The target is the C-terminal domain of TonB from Haemophilus ducreyi.

Target sequence: KAALQRALQHRANNAYPAREKMMRKTGVVTLGFTISPSGKLIDVTVLNSSGNQNLDAAAVQAAEATKVAPPPIGFPPNVTVPIKFSIQ

Starting antibody Fv, numbered sequentially along each chain: VH: QVQLVQSGAEVKKPGASVKVSCKAFGYTFTDYFMHWVRQAPGQGLEWVGWINTKAGETRYAQKFQGRVTMTRDTSISTAYMELSRLRSDDTAVYYCARRRYGQPIAFDSWGQGTMVTVSS VL: DIQMTQSPSSVSASVGDRVTIACQASQYISNKVNWYQQRPGKAPQLLIYKASNLKSGVPSRFSGSGSGTDFTLTINSLQPEDFATYYCQQSFTITTTFGGGTKLEIK

The two are predicted to dock like this:
Amino acid sequence: KAALQRALQHRANNAYPAREKMMRKTGVVTLGFTISPSGKLIDVTVLNSSGNQNLDAAAVQAAEATKVAPPPIGFPPNVTVPIKFSIQ
Amino acid sequence: QVQLVQSGAEVKKPGASVKVSCKAFGYTFTDYFMHWVRQAPGQGLEWVGWINTKAGETRYAQKFQGRVTMTRDTSISTAYMELSRLRSDDTAVYYCARRRYGQPIAFDSWGQGTMVTVSS
Amino acid sequence: DIQMTQSPSSVSASVGDRVTIACQASQYISNKVNWYQQRPGKAPQLLIYKASNLKSGVPSRFSGSGSGTDFTLTINSLQPEDFATYYCQQSFTITTTFGGGTKLEIK
Repeated sequence: KAALQRALQHRANNAYPAREKMMRKTGVVTLGFTISPSGKLIDVTVLNSSGNQNLDAAAVQAAEATKVAPPPIGFPPNVTVPIKFSIQ
Repeated sequence: QVQLVQSGAEVKKPGASVKVSCKAFGYTFTDYFMHWVRQAPGQGLEWVGWINTKAGETRYAQKFQGRVTMTRDTSISTAYMELSRLRSDDTAVYYCARRRYGQPIAFDSWGQGTMVTVSS
Repeated sequence: DIQMTQSPSSVSASVGDRVTIACQASQYISNKVNWYQQRPGKAPQLLIYKASNLKSGVPSRFSGSGSGTDFTLTINSLQPEDFATYYCQQSFTITTTFGGGTKLEIK
């Protein structure tokens, strides 16, 4: 799960919408999803909004573009991951 | 065979409360969230909220916050929705609908509906 | 909240016609749209999930398309049993919402 969190956060950082970043809009989007046998993140759902629809959309798009190693047998079918959009 | 069976029609006065039940058959109750959706006469579908039947966690639509309480009893595979401080515009058919835990929020089975009439 | 706007609110058509119903989201929702059919006096029934996936047992004359904000439900070769009201629903957020519905009347 830690490797998944890092991969998602990295892709989301690269997908930070330029307008929101310029306006210093920040927030945390909490996503829920299932990892498919192929390592795709499917049925990505916003569990808690950041309050900014463009940050929420960017988080979902990042998750949908992310591929990870297939989960081991017995791994929980539902995964919850917070995605942070922040200004360094 | 999957079936959701709801309690019977209710007639209530403004200011009262109503509690609708939804008993599940033919599947593992705690594998599914239970959602509640209402429909006023001649109107569209309006989502009320959901309950995680395993954990008991709930989420409600903003317009129902403070007036709705969703509960469940896993020993009898039954979900409940209670709506308080009723007013005439709460007159509607109330449906329970299930959604599989870990799956898209798509309601693949619905109860038959419970008519709640609020009139003075 | 994400608003789902359906159009038209009603449509009259003849058996054999092709009918298209539109649904527009107030924000980006990926492909997270489901479609339901509700016959008079009955509970809704799921037709399509994730914009374009037909639920098992649903006739192939039903199809869905779209992504982002604009979605459609199409019924090819309308049958008498298709007289019903159709609803879209967003599943992008866990606090889901429905469109206003489209009533399909057969001439």

All structures and binding effects here are computed, not measured.

## Mutant 1

With VL F92Y and T93S on the binder, predicted affinity roughly matches the starting design, which remains the baseline. VL Tyr92 keeps phenylalanine's backbone hydrogen bond to TonB Val46 and its packing against Val46 and Val60, so the added hydroxyl seems tolerated. The smaller VL Ser93 only grazes the target.

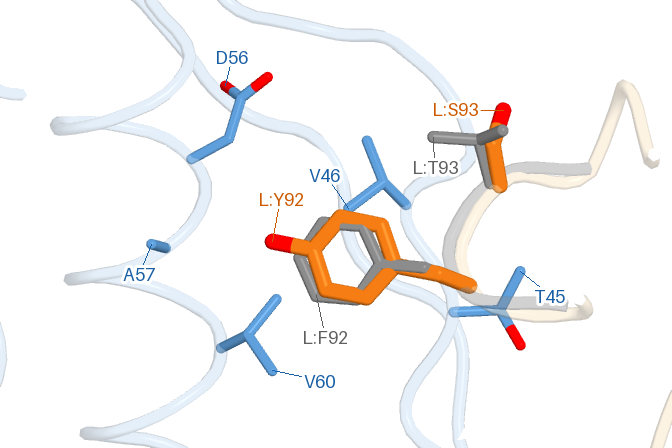
VL F92Y and T93S near TonB Val46 and Val60, with old side chains gray, new ones orange and target residues blue. Here and below, any dashes link polar atoms that lie close in one sampled model; the text goes by what most predictions agree on, which may be fewer bonds.

## Mutant 2

For VL F92Y with T96I, the computed verdict is strongly detrimental. No reliable binding pose emerges. Since mutant 1 tolerates the tyrosine, suspicion falls on VL Ile96, although the threonine it replaces has no stable contact with TonB.

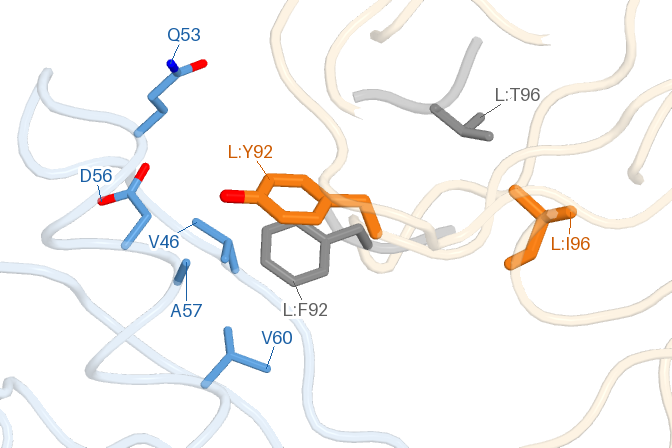
VL F92Y and T96I, shown with TonB Val46, Asp56 and Val60.

## Mutant 3

Taken together, VH T53P, VH A106T and VL I94T are predicted to disfavor binding sharply. Only VL Ile94 engages the target in the baseline, at TonB Val46 and Leu47. The mutant cannot be placed with confidence, leaving the cause unresolved.

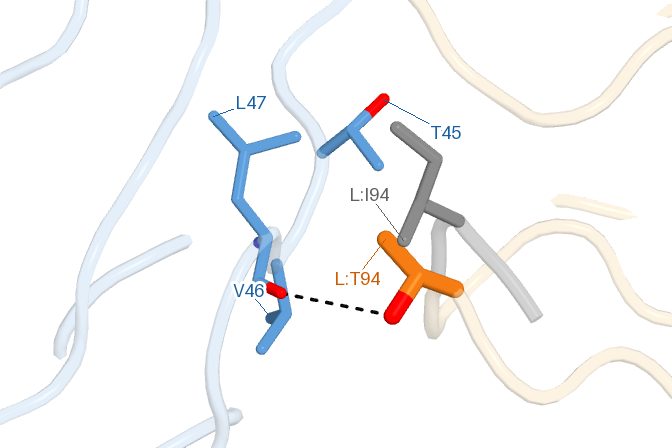
VL I94T beside TonB Thr45, Val46 and Leu47.

## Mutant 4

Here's what VH G102H and VL S30N do: they lower predicted affinity. In the baseline, the VH Gly102 backbone hydrogen-bonds to TonB Thr34 and Asn78, and VL Ser30 to TonB Glu64. Either larger side chain might disturb these bonds, but the new pose is too uncertain to tell.

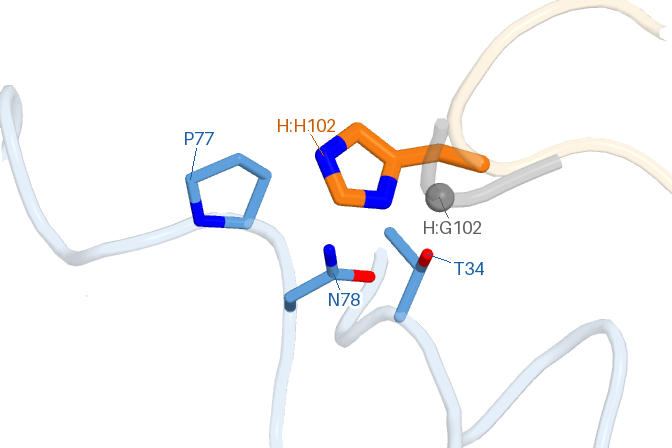
VH G102H with TonB Thr34, Pro77 and Asn78.

## Mutant 5

With VH Y101F and P104S, predicted affinity increases, and both swaps enter the baseline. VH Phe101 rests against TonB Asn78 as tyrosine did. VH Ser104 trades proline's packing against TonB Asp43 for a backbone hydrogen bond, plausibly using the amide hydrogen that proline lacks. VH Arg59 also gains a bond to TonB Asn48. Neither swap is tested alone.

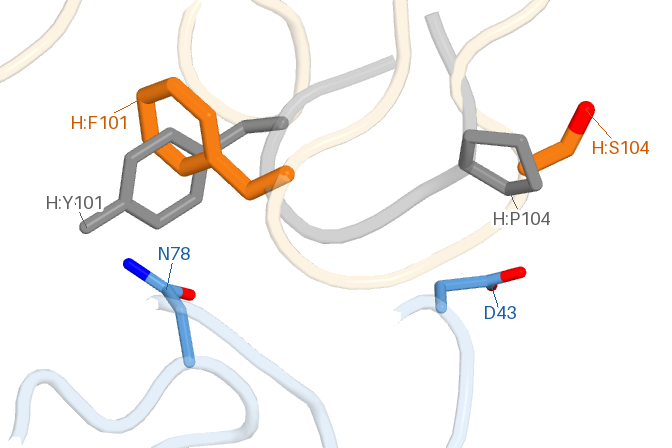
VH Y101F and P104S with TonB Asp43 and Asn78.

## Mutant 6

For VH R59I, VH F101N and VL F92M, the modelled verdict is detrimental. VH Ile59 cannot make arginine's hydrogen bonds to TonB Leu47 and Asn48, and VH Asn101 scarcely reaches TonB Asn78. VL Met92 retains the backbone bond and some packing, so the VH losses seem the likelier cause.

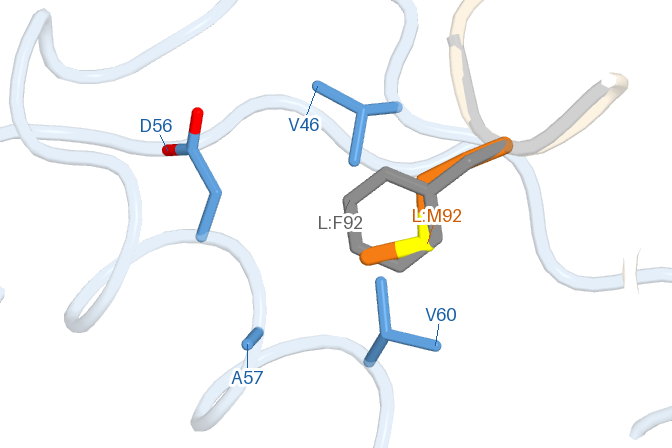
VL F92M among TonB Val46, Asp56, Ala57 and Val60.

## Mutant 7

As a set, VH N52D, VL K32R and VL I94T are predicted to disfavor binding strongly. The baseline's VL Lys32 bonds to the TonB Val44 backbone and forms a salt bridge with Glu64. Arginine keeps the charge, but its broader tip may fit poorly. With three swaps and no dependable pose, that remains a guess.

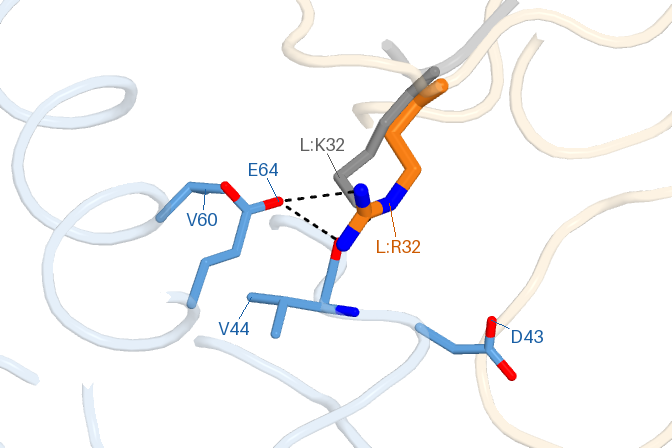
VL K32R with TonB Asp43, Val44 and Glu64.

## Mutant 8

Here's the effect of VH F101R, VH S104R and VL F92Y: expected affinity falls. VH Arg104 forms a salt bridge with TonB Asp43, and VH Arg101 exchanges packing against TonB Asn78 for a backbone bond. Meanwhile, VH Arg59 and VL Lys32 lose their bonds to the target backbone, which may outweigh the new charge pair.

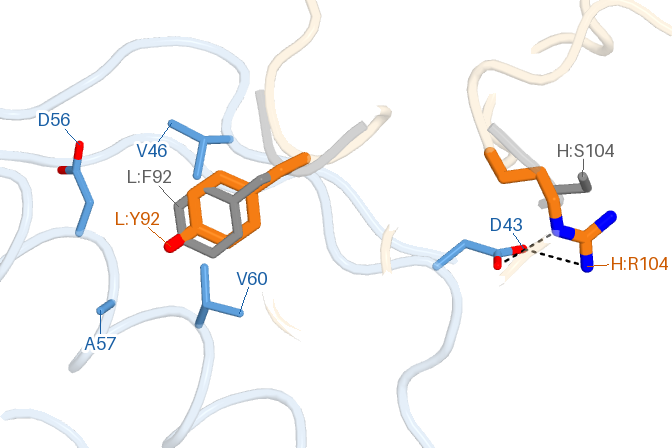
VL F92Y and VH S104R with TonB Asp43, Val46 and Val60.

## Mutant 9

With VH R59Y, VH G102V and VL K32I, predicted affinity drops far below the baseline. All three original residues hydrogen-bond to TonB, and isoleucine cannot replace lysine's salt bridge to the target's Glu64. Lost polar anchors are a plausible cause, though no trustworthy pose confirms it.

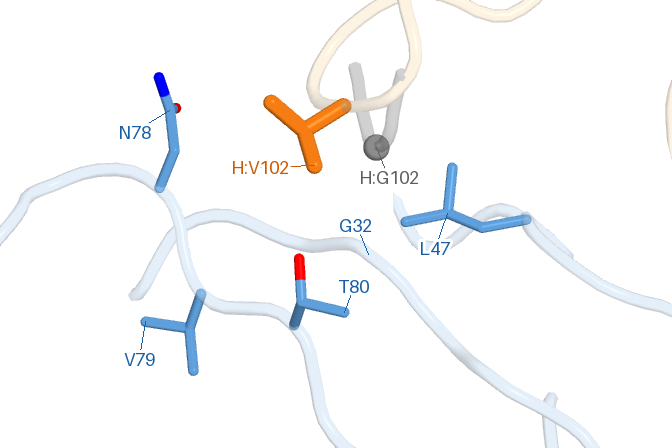
VH G102V near TonB Gly32, Leu47 and Asn78, with the old binder laid onto the new pose.

## Mutant 10

For VL Q27H, Y28L and S91V, the computed verdict is inconsequential, and the baseline stands. VL Leu28 gives up tyrosine's contacts with Ala57 and Gln61 on the TonB helix. VL His27 adds a hydrogen bond to TonB Gln53, perhaps compensating, while VL position 91 remains marginal to the interface.

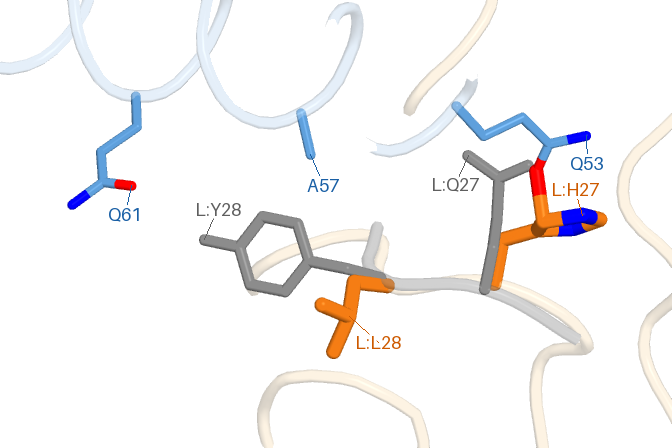
VL Y28L and Q27H with TonB Gln53, Ala57 and Gln61.

## Mutant 11

Taken together, VH Q103F, VH A106S and VL I94T are predicted to favor binding, and all join the baseline. Where glutamine only brushes the target, VH Phe103 packs against TonB Gly32, Phe33, Leu47, Asn78 and Thr80, and its backbone bonds to Thr45. Lacking a side chain, the target's glycine probably leaves room for a ring on the sheet.

This packing is the likeliest source of the gain, although it is not isolated and some hydrogen bonds elsewhere disappear. VH Ser106 makes no stable contact. VL Thr94 still holds TonB Val46 and Leu47, suggesting that it does not by itself explain mutants 3 and 7.

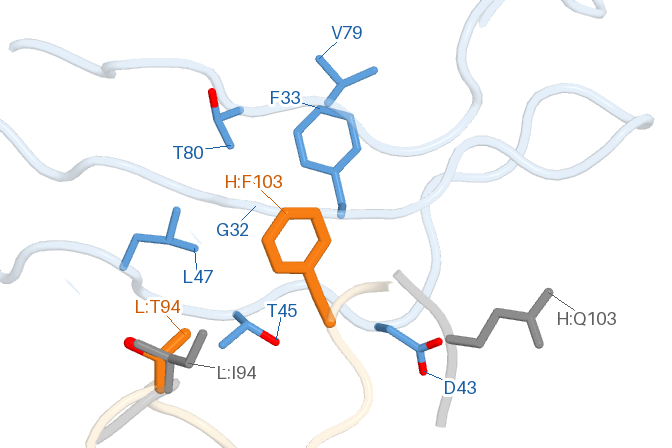
VH Q103F and VL I94T with TonB Gly32, Phe33, Thr45 and Leu47, the old binder superimposed on the new pose.

## Mutant 12

Here's what VH F101L, VH F103Y and VL F92T do: they greatly lower predicted affinity. No convincing pose is found. A hydroxyl on the VH 103 ring may crowd the sheet, or threonine at VL 92 may cover TonB Val46 and Val60 poorly.

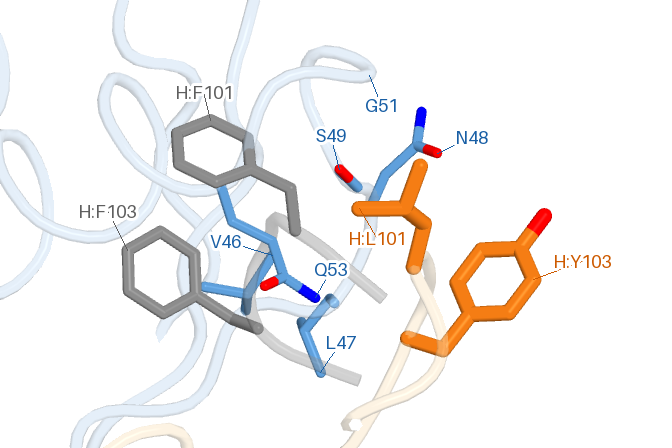
VH F103Y and F101L near TonB Leu47, Asn48 and Ser49, with the old binder laid onto the new pose.

## Mutant 13

With VH F33Y, VL T93S and VL T94L, predicted affinity increases, making this the baseline. VL Leu94 keeps the backbone bond to TonB Val46 and may suit the nonpolar Leu47 better than threonine does. VL Lys32 regains its bond to TonB Val44. VL Ser93 loses packing and VH Tyr33 has no lasting contact, so the contacts do not settle which swap helps.

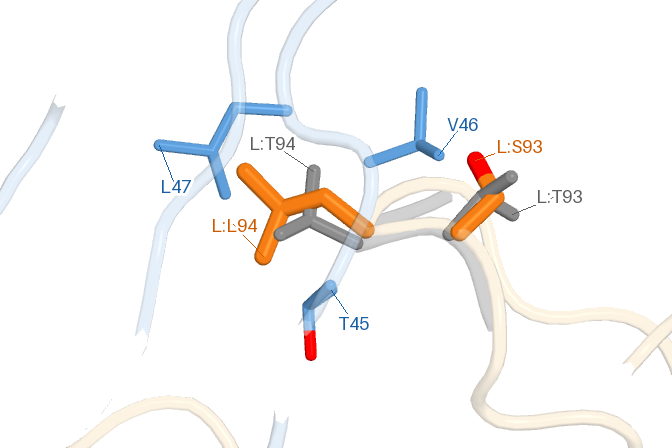
VL T94L and T93S beside TonB Thr45, Val46 and Leu47.

## Mutant 14

For VH S104H with VL Y28L, the modelled verdict is detrimental. VH His104 lies against TonB Asp43 as serine does, but VL Leu28 loses the ring's packing against TonB Ala57 and Gln61. That loss may matter more here than in mutant 10, where other swaps could offset it.

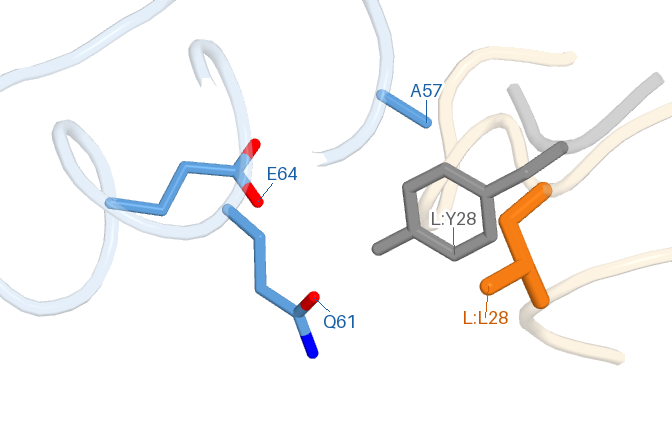
VL Y28L with TonB Ala57, Gln61 and Glu64.

## Mutant 15

In combination, VH F103S, VL Y28D and VL L94I are predicted to disfavor binding heavily. VH Ser103 leaves the TonB sheet patch uncovered, and VL Asp28 hardly reaches the helix. VL Ile94 preserves leucine's contacts, so replacing two rings with small polar groups probably explains the drop.

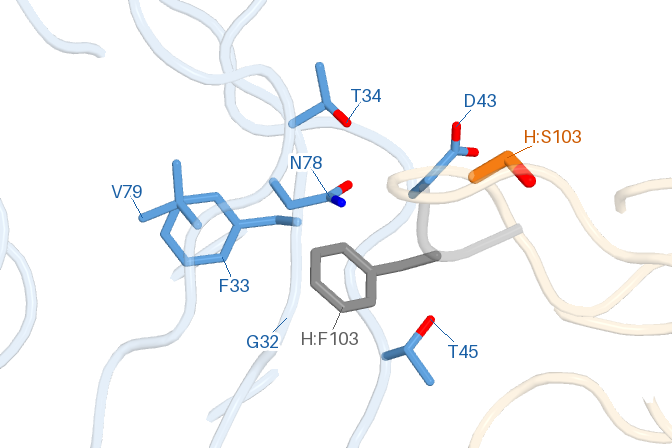
VH F103S with TonB Gly32, Phe33, Asp43 and Asn78.

## Mutant 16

Here's the effect of VH G102Y, VL F92V and VL S93Y: computed affinity decreases. Both tyrosines add contacts, VH Tyr102 with TonB Asn78 and VL Tyr93 with TonB Val46 and Asp56. However, VL Val92 no longer packs against TonB Val46, and VL Lys32 loses its bond to TonB Val44. The additions apparently fail to repay these losses.

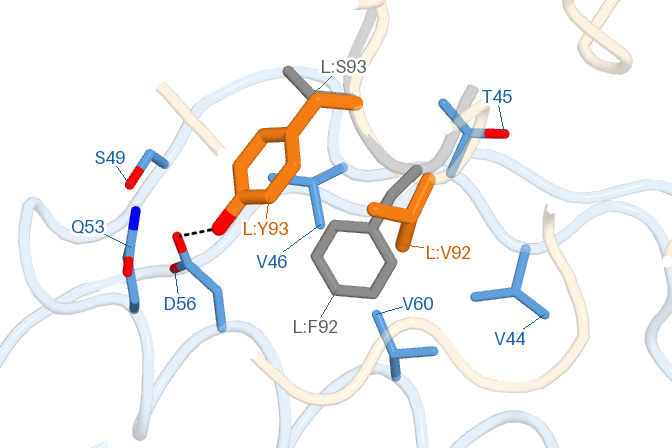
VL F92V and S93Y with TonB Val46, Asp56 and Val60.

## Mutant 17

With VH F103E, VL F92Y and VL S93T, predicted affinity falls steeply. The pose is unreliable, but both new VL residues are tolerated in earlier designs. That points toward VH Glu103, which puts a charge where a nonpolar ring lay against the sheet.

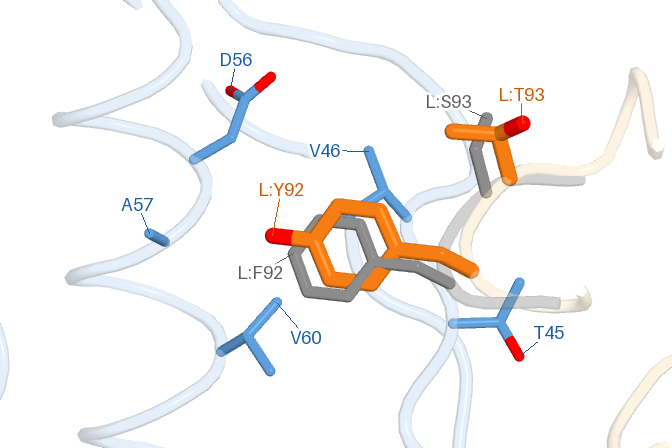
VL F92Y and S93T with TonB Thr45, Val46 and Val60.

## Mutant 18

For VH Y33F, K54Q and F101E, the computed verdict is strongly detrimental. These positions make little or no direct contact, yet VH Phe103 and VL Lys32 lose their hydrogen bonds to TonB Thr45 and Val44, respectively. Altered loop support or a more negative binder facing an acidic site could be responsible, though the contacts establish neither.

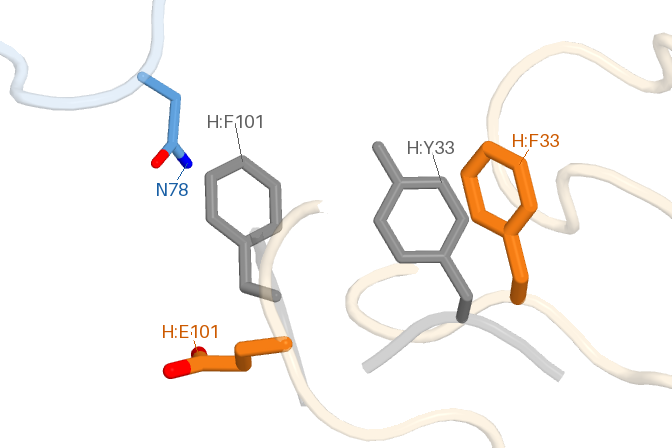
VH F101E and Y33F, shown with TonB Asn78.

## The resulting design

Mutant 13 is the best overall, with predicted binding far better than the start. Relative to that design, it carries VH F33Y, Y101F, Q103F, P104S and A106S, plus VL T93S and I94L.

Final sequence: VH: QVQLVQSGAEVKKPGASVKVSCKAFGYTFTDYYMHWVRQAPGQGLEWVGWINTKAGETRYAQKFQGRVTMTRDTSISTAYMELSRLRSDDTAVYYCARRRFGFSISFDSWGQGTMVTVSS VL: DIQMTQSPSSVSASVGDRVTIACQASQYISNKVNWYQQRPGKAPQLLIYKASNLKSGVPSRFSGSGSGTDFTLTINSLQPEDFATYYCQQSFSLTTTFGGGTKLEIK

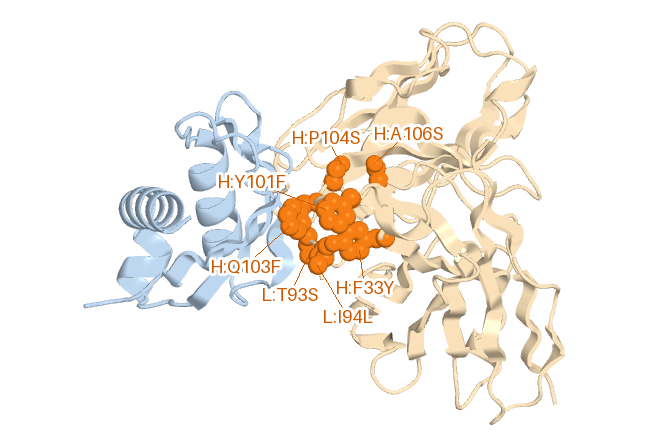
The final complex, with TonB pale blue, the binder pale orange and side chains that differ from the start as orange spheres.

## What TonB wants from a binder

The predictions favor backbone pairing with TonB Val46 through VL 92 and 94, surrounded by nonpolar packing. An aromatic ring at VL 92 covers TonB Val46 and Val60, while leucine at VL 94 meets TonB Leu47, as isoleucine and threonine also can. They also favor VH Phe103 on the sheet around TonB Gly32, and VL Tyr28 on the target's helix.

The preferred polar anchors are VL Lys32 and Ser30 at TonB Glu64, VL Lys50 at TonB Asp43, and VH Arg59 at the TonB Leu47 backbone. In the VH loop, the best model pairs Phe101 with small residues at 102 and 104.

The predictions argue against small or charged replacements for the interface rings, bulk at VH 102 or 104, and removal of the basic anchors, though each lesson comes from combined swaps. Extra contacts do not guarantee a predicted gain, and residues with no direct contact, such as VL Thr96, are not necessarily free to change.